# Tuning a nanobody against a bacterial EthD domain

The target was a bacterial EthD domain-containing protein, and the binder was a 114-residue nanobody. Every structure and binding outcome here was predicted by computer, and none was measured.

Target sequence: MAKSLLIALTSPASANSVEDFTTWYEETHIPEIRAVIPSVTEVSRYVLASVGNAGNDLPRFLAVYEIDDADPTAAEAALGAAMGAGQLTMTAALDGTVNPPVLQFFRGI

Starting nanobody: QVQLVESGGGLVQVGGSLRLSCVVSGSIFSKMVAGWYRQAPGKRREMVADIYSDGVTKYAGSVKGRFTISRDNAKKTSYLQMNNVKPEDTGVYYCRLSNFLSYWGQGTQVTVSS

Co-folded model of the target and the binder:
Amino acid sequence: MAKSLLIALTSPASANSVEDFTTWYEETHIPEIRAVIPSVTEVSRYVLASVGNAGNDLPRFLAVYEIDDADPTAAEAALGAAMGAGQLTMTAALDGTVNPPVLQFFRGI
Amino acid sequence: QVQLVESGGGLVQVGGSLRLSCVVSGSIFSKMVAGWYRQAPGKRREMVADIYSDGVTKYAGSVKGRFTISRDNAKKTSYLQMNNVKPEDTGVYYCRLSNFLSYWGQGTQVTVSS
Repeated sequence: MAKSLLIALTSPASANSVEDFTTWYEETHIPEIRAVIPSVTEVSRYVLASVGNAGNDLPRFLAVYEIDDADPTAAEAALGAAMGAGQLTMTAALDGTVNPPVLQFFRGI
Repeated sequence: QVQLVESGGGLVQVGGSLRLSCVVSGSIFSKMVAGWYRQAPGKRREMVADIYSDGVTKYAGSVKGRFTISRDNAKKTSYLQMNNVKPEDTGVYYCRLSNFLSYWGQGTQVTVSS
């Protein structure tokens, strides 16, 4: 396998924010990530199948970005630079405190 | 490198008003969350207000209706308008700029006197 991945685990700010969160993710966030990491070839989205207690746990979403490069180092550097330069649009619909975003790069094995 | 500089702090009488400013350099300001936090002596730093790129605002319950956050993207500046201030509003006010990372200013002192 000569590919690598970026995975992103995120939650909406509330149960009432899911629609705004989804719209931002698909129409703003993914396009911005594709622009920052041009080697992204495919993006797939998933929702966590095992939810916690009603009302206490926010929904959890996974985005998987397939990268047409076995070495994710350049993509990771580009994403870090974009964050530091303020190039990614933020939304009030994204939870940053209860279930903060987790972003991680993986190499194929 | 992102740099944030707060100004406008000082002494204000109970019930008075004060406007804080935060000028940002070294990044694209308009897409990030701009915010204000505060810390009283011996207490933890607490959120006061956030403003998002689309103009959505969030406030701590203790300041809602009294404080207003705003932003001027052309000037890369966020503002905190503090009205009807109370003694419990005394503290060091920090501007924050955030995305998946957070950036902080050095702080400006606000002291509410009777």

Residues are numbered sequentially along each chain, without an antibody numbering scheme.

The nanobody sat mainly along the target's M83 to L94 stretch, where a helix runs into a loop. In CDR1, S27, I28 and M32 lay against the target's A85 and G86, V33 met M90, and K31 reached E32. CDR2 covered the target's M90 to A92. In CDR3, N99 and L101 rested on the target's M83, while F100 occupied a largely hydrophobic pocket.

Each round mutated the best nanobody so far, called the reference, and was judged against it.

## Round 1: F100Y/Y103L

Both mutations were in CDR3. F100 packed among the target's H29, M83, L88, M90, L94, P101 and L103, while the nanobody's Y103 only grazed M83 and G84.

Predicted affinity rose, and the pair became the reference. Y100 kept the pocket contacts except L94 and added a hydrogen bond to H29, while the nanobody's new L103 merely brushed G84. Elsewhere, K58 gained packing on the target's A92, S27 lost A85, and K31 lost T89 and its bond to the Q87 backbone. A hydroxyl pairing with histidine is a plausible benefit, but this round could not separate the mutations.

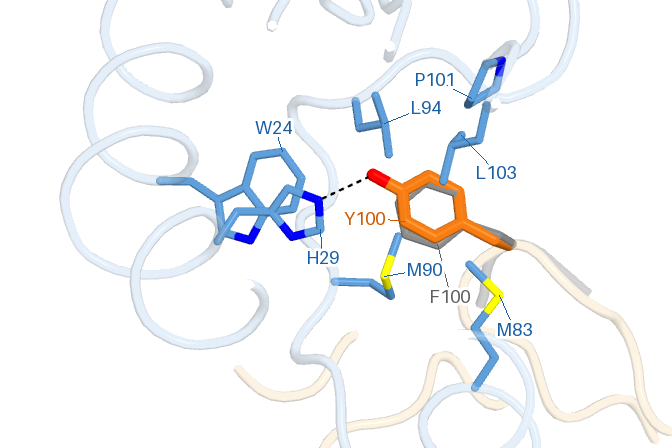
F100Y near the target's H29, M83 and M90, with the old side chain gray, the new one orange and target residues blue. Throughout, dashed lines are the polar contacts of just the one model drawn; the discussion ignores those that don't recur across predictions.

## Round 2: Y52W

Y52, in CDR2, lay against the target's T91 and A92.

Tryptophan outperformed it in silico and was carried forward. W52 kept those contacts, reached M90 and hydrogen-bonded to the T91 backbone, although K58 slipped off A92. The indole probably suits this loop because it combines a broad face with an NH donor.

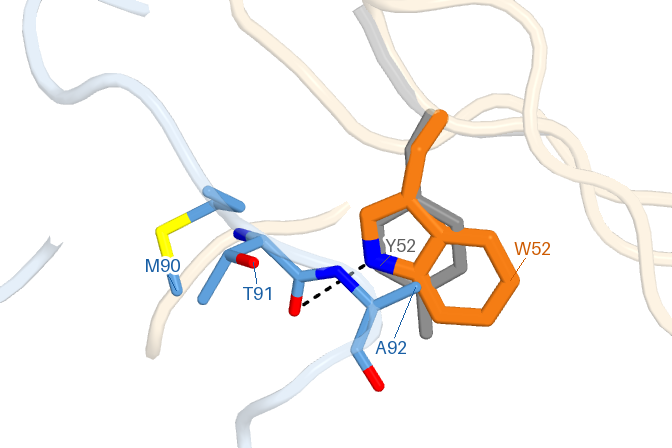
Y52W beside the target's M90, T91 and A92.

## Round 3: N99T/Y100F

N99 hydrogen-bonded to the target's M83 backbone and touched M83 and M90. Its neighbor Y100 sat in the pocket, bonded to H29.

Predicted affinity fell sharply, so the reference stood. T99 kept the backbone bond but lost M90, while F100 regained L94 and gave up the bond to H29. Either change could have been responsible.

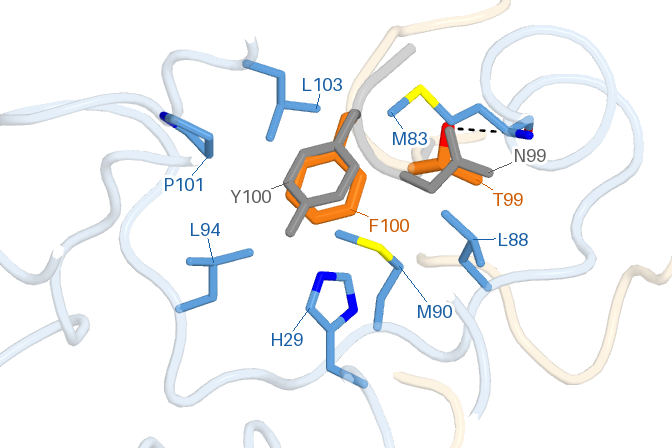
N99T/Y100F with the target's H29, M83, L88 and M90.

## Round 4: K31L/Y100L

In the reference, CDR1's K31 formed a salt bridge with the target's E32, bonded to the backbones of Q87 and M90, and packed on Q87 and L88. Y100 filled the pocket beside H29.

The calculation strongly disfavored the pair, and no reliable binding arrangement emerged. Leucine can supply neither lysine's charge nor tyrosine's hydroxyl, so both positions may have suffered.

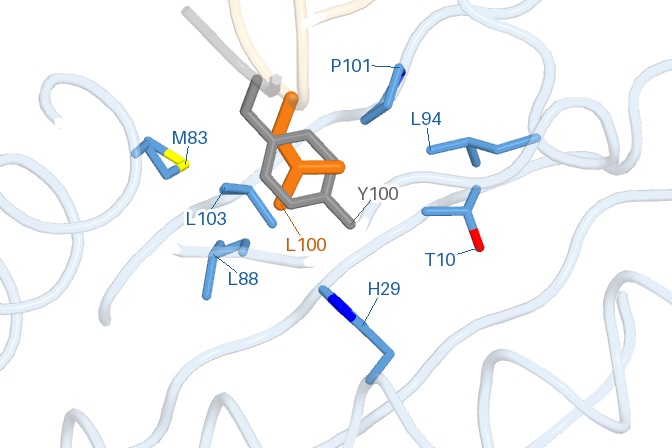
Y100L among the target's H29, M83, L88 and L103.

## Round 5: K31L/W52Y

This round replaced K31, the partner of the target's E32, and returned W52, which spanned M90 to A92, to tyrosine.

The variant underperformed badly in silico, with its placement uncertain. Tyrosine had already been the less favored residue at 52 in round 2, and removing the charge at 31 may have compounded that.

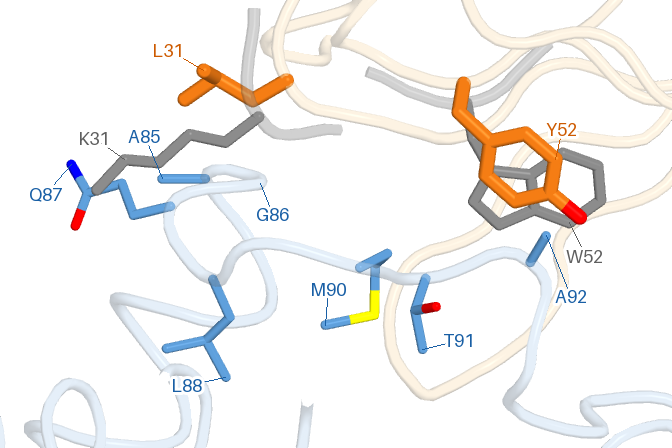
K31L/W52Y along the target's loop, including Q87, L88, M90 and T91.

## Round 6: W52F

W52 covered the target's M90, T91 and A92 and bonded to the T91 backbone.

With phenylalanine there, predicted affinity decreased steeply. F52 still touched T91 and A92, but the M90 contact and the hydrogen bond were gone. Tyrosine had lacked both too, suggesting that an aromatic ring alone does not replace the indole's reach and donor.

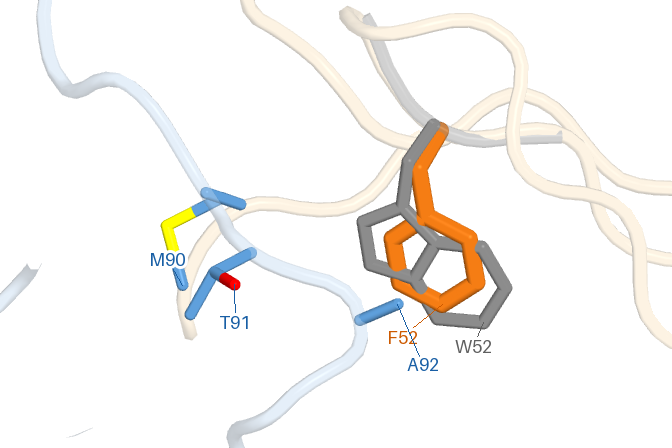
W52F next to the target's M90, T91 and A92.

## Round 7: Y100F

This time the only change was removal of the hydroxyl from Y100, the pocket residue bonded to the target's H29.

The variant was heavily disfavored by the calculation. F100 kept all the packing partners and added L94, but lost the hydrogen bond, which points to that bond as the valuable feature. This mutation alone could account for round 3, and its reverse probably contributed to round 1.

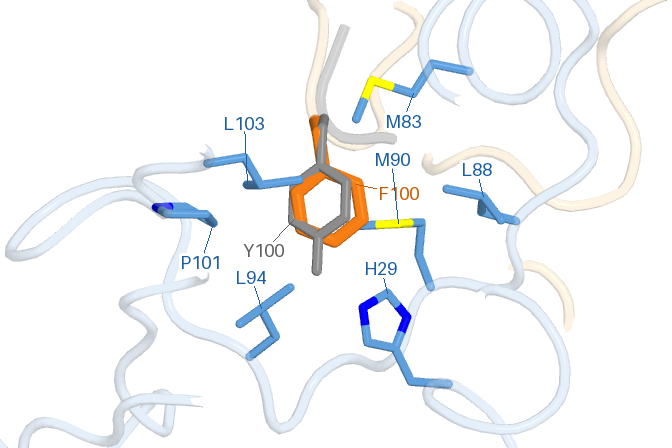
Y100F with the target's H29, M83, M90 and L94.

## Round 8: N99S

N99, in CDR3, rested on the target's M83 and M90 and bonded to the M83 backbone.

Predicted affinity was essentially unchanged, and the reference kept asparagine. S99 held both packing contacts without the hydrogen bond, so that bond appeared dispensable.

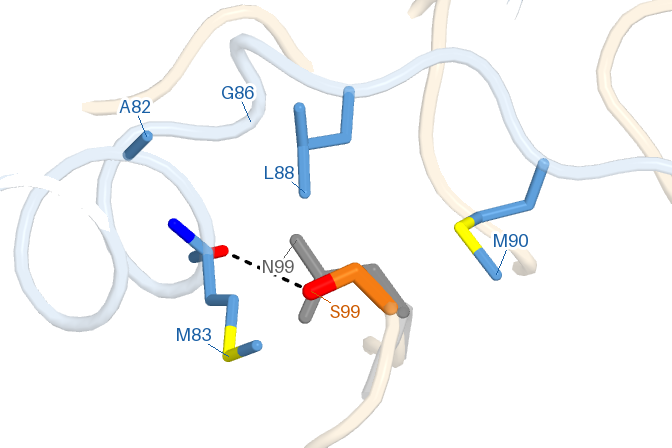
N99S near the target's M83, G86 and M90.

## Round 9: K31F/S98W

Aromatic residues replaced K31, paired with the target's E32, and CDR3's S98, which scarcely reached M90.

Predicted affinity fell a long way, and the complex could not be modelled with confidence. Phenylalanine cannot form the salt bridge, and tryptophan may have crowded position 98, but their effects could not be told apart.

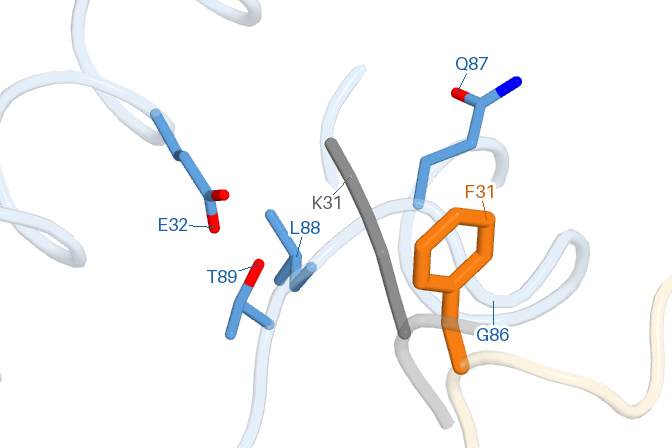
K31F beside the target's E32, Q87, L88 and T89.

## Round 10: Y100R

Arginine took the place of Y100, whose ring lay among the target's M83, L88, M90, P101 and L103.

It underperformed by a wide margin in silico and gave no dependable pose. Arginine can donate hydrogen bonds, but burying its charge among these nonpolar side chains would probably be costly.

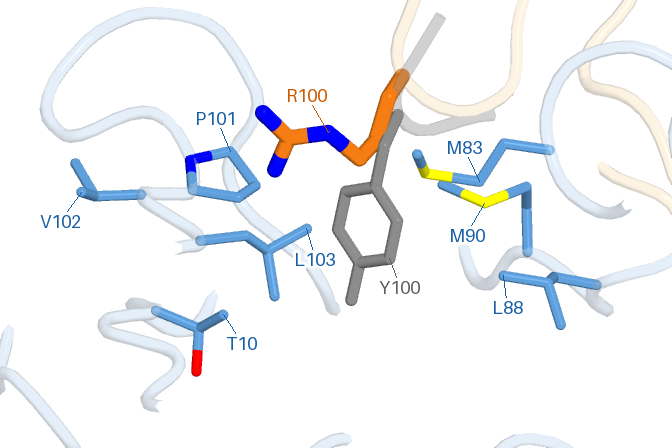
Y100R among the target's M83, L88, M90 and P101.

## Round 11: S53T

CDR2's S53 had initially bonded to the target's M90 backbone, but in the reference it only skimmed T89 and M90.

Predicted affinity dropped sharply, leaving the binding geometry unresolved. Such faint contacts do not explain the result, though threonine's branched side chain might have disturbed the loop beside W52.

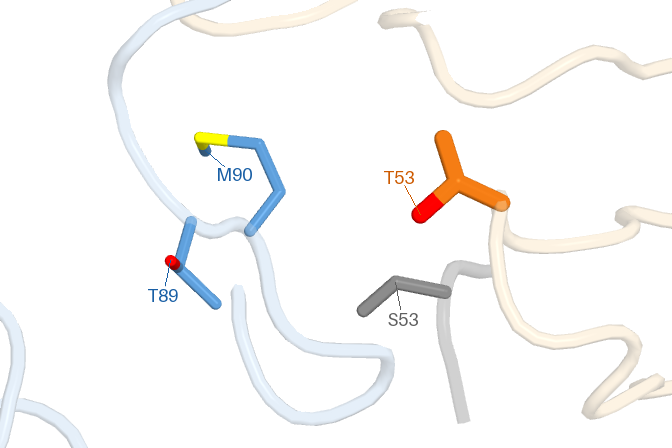
S53T near the target's T89 and M90.

## Round 12: Y100D

Aspartate replaced Y100, which lined the pocket and bonded to the target's H29.

The calculation strongly disfavored it and found no trustworthy pose. A short, charged side chain would likely leave the pocket underfilled while paying heavily to shed its water.

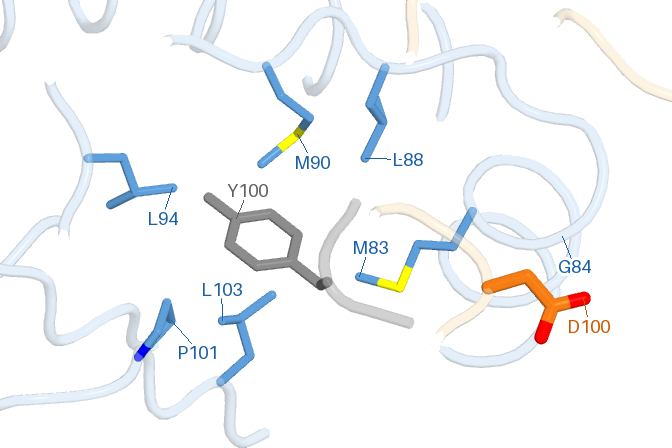
Y100D, overlaid on the reference pose, with the target's M83, L88, M90 and L94.

## Round 13: Y100W

Here Y100, the hydrogen-bond partner of the target's H29, was exchanged for a larger aromatic.

Predicted affinity decreased markedly. W100 kept the pocket contacts and extended to T10, W24 and L94, but made no bond to H29. The nanobody's N99 also shifted, trading its M83 backbone bond for one to L88 and touching G86 and L88. As with phenylalanine, wider packing apparently could not make up for the missing bond.

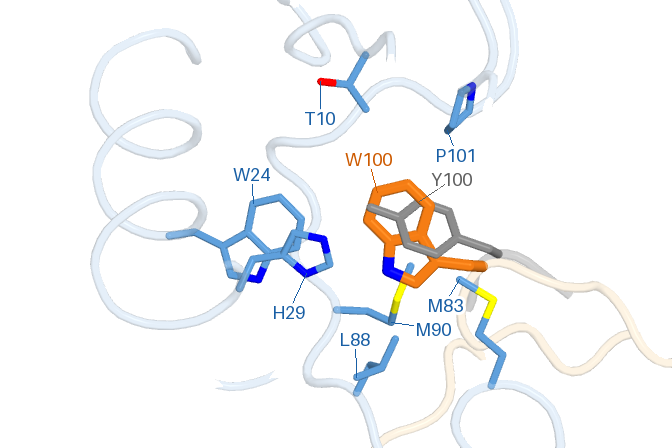
Y100W with the target's T10, W24, H29 and M90.

## Round 14: W52L/S53M

Adjacent CDR2 residues changed together: W52, which lay across the target's M90 to A92, and S53, in light contact with T89 and M90.

The pair underperformed severely in silico, with no convincing placement. Both positions had been sensitive individually, so the lost indole and the added bulk at 53 were each plausible causes.

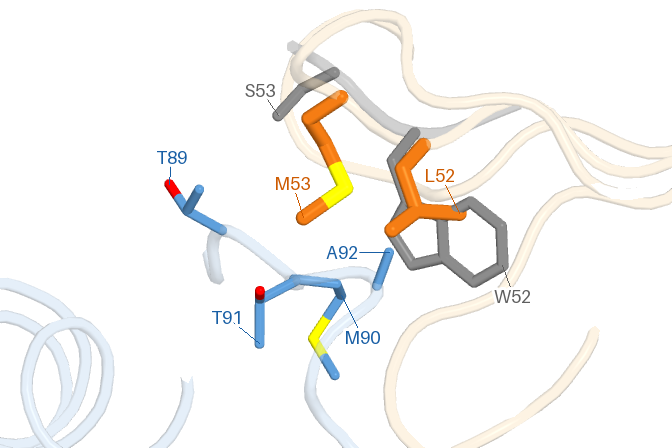
W52L/S53M, overlaid on the reference pose, beside the target's T89 to A92.

## Round 15: K31L/M32Y

In CDR1, K31 held the salt bridge to the target's E32, while the nanobody's M32 touched G86.

Predicted affinity fell substantially. Y32 stayed on G86 and gained hydrogen bonds to the backbones of M83, G84 and G86. L31 packed on G86, Q87 and L88 but lost the salt bridge and the Q87 and M90 bonds. Those losses may have outweighed the gains, though M32Y was never tested alone.

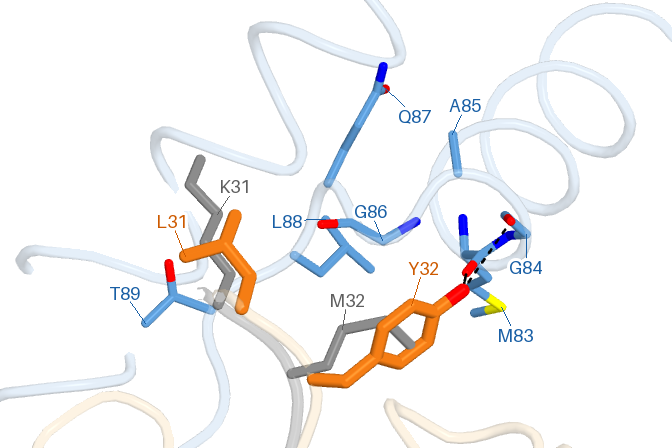
K31L/M32Y along the target's M83 to T89.

## Round 16: K31G

Glycine removed the side chain of K31, which reached the target's E32, Q87 and L88.

The change was strongly disfavored by the calculation. G31 retained only the backbone-to-backbone bond with M90. This single mutation suggested that the lysine side chain mattered, although its charge, its packing and glycine's extra flexibility could all have played a part.

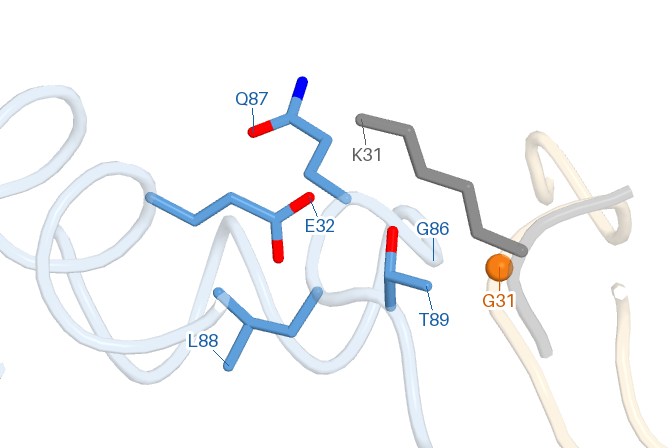
K31G with the target's E32, Q87, L88 and T89.

## Round 17: L103W

The nanobody's L103, in CDR3, made only glancing contact with the target's G84.

Predicted affinity increased, and this variant became the reference. W103 packed against both M83 and G84. Glycine leaves the helix backbone exposed, and a broad indole probably covered it better than leucine or the original tyrosine had.

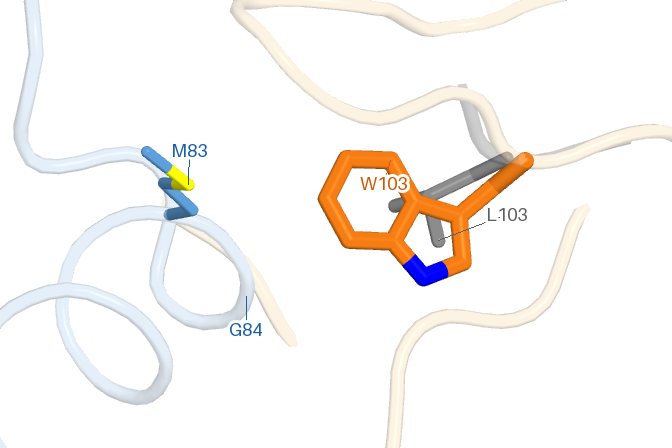
L103W against the target's M83 and G84.

## What the predictions favor

The best design came from round 17 and carried Y52W, F100Y and Y103W relative to the start. Its predicted affinity was far higher than the starting nanobody's, and its interface was modelled with confidence.

Final nanobody: QVQLVESGGGLVQVGGSLRLSCVVSGSIFSKMVAGWYRQAPGKRREMVADIWSDGVTKYAGSVKGRFTISRDNAKKTSYLQMNNVKPEDTGVYYCRLSNYLSWWGQGTQVTVSS

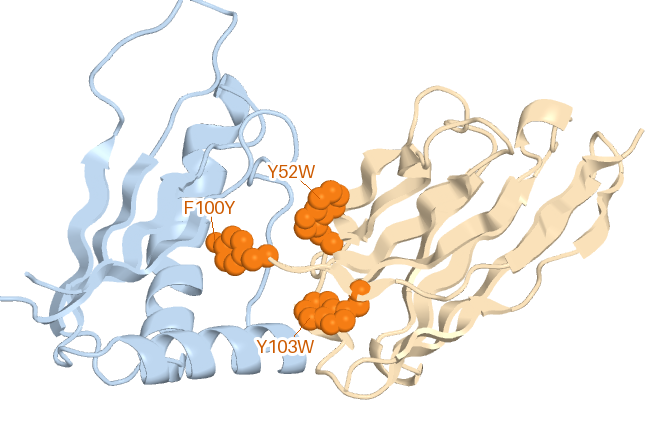
The final complex, with the target pale blue, the nanobody pale orange and side chains that differ from the start as orange spheres.

The predictions favor side chains that combine packing with a well-placed polar group. Nanobody position 100 does best with tyrosine, filling the hydrophobic pocket while bonding to the target's H29. Position 52 prefers tryptophan, covering M90 to A92 and bonding to the T91 backbone. Position 31 favors lysine, lying along Q87 and L88 and pairing with E32. At the edge, tryptophan at 103 adds packing on M83 and G84, while position 99 accepts asparagine or serine.

The calculations argue against charged residues or other aromatics at 100, smaller rings at 52, removing the lysine at 31, and even a modest enlargement of S53. Extra contacts brought no predicted benefit when they came at the cost of the bond to the target's H29 or the salt bridge to its E32.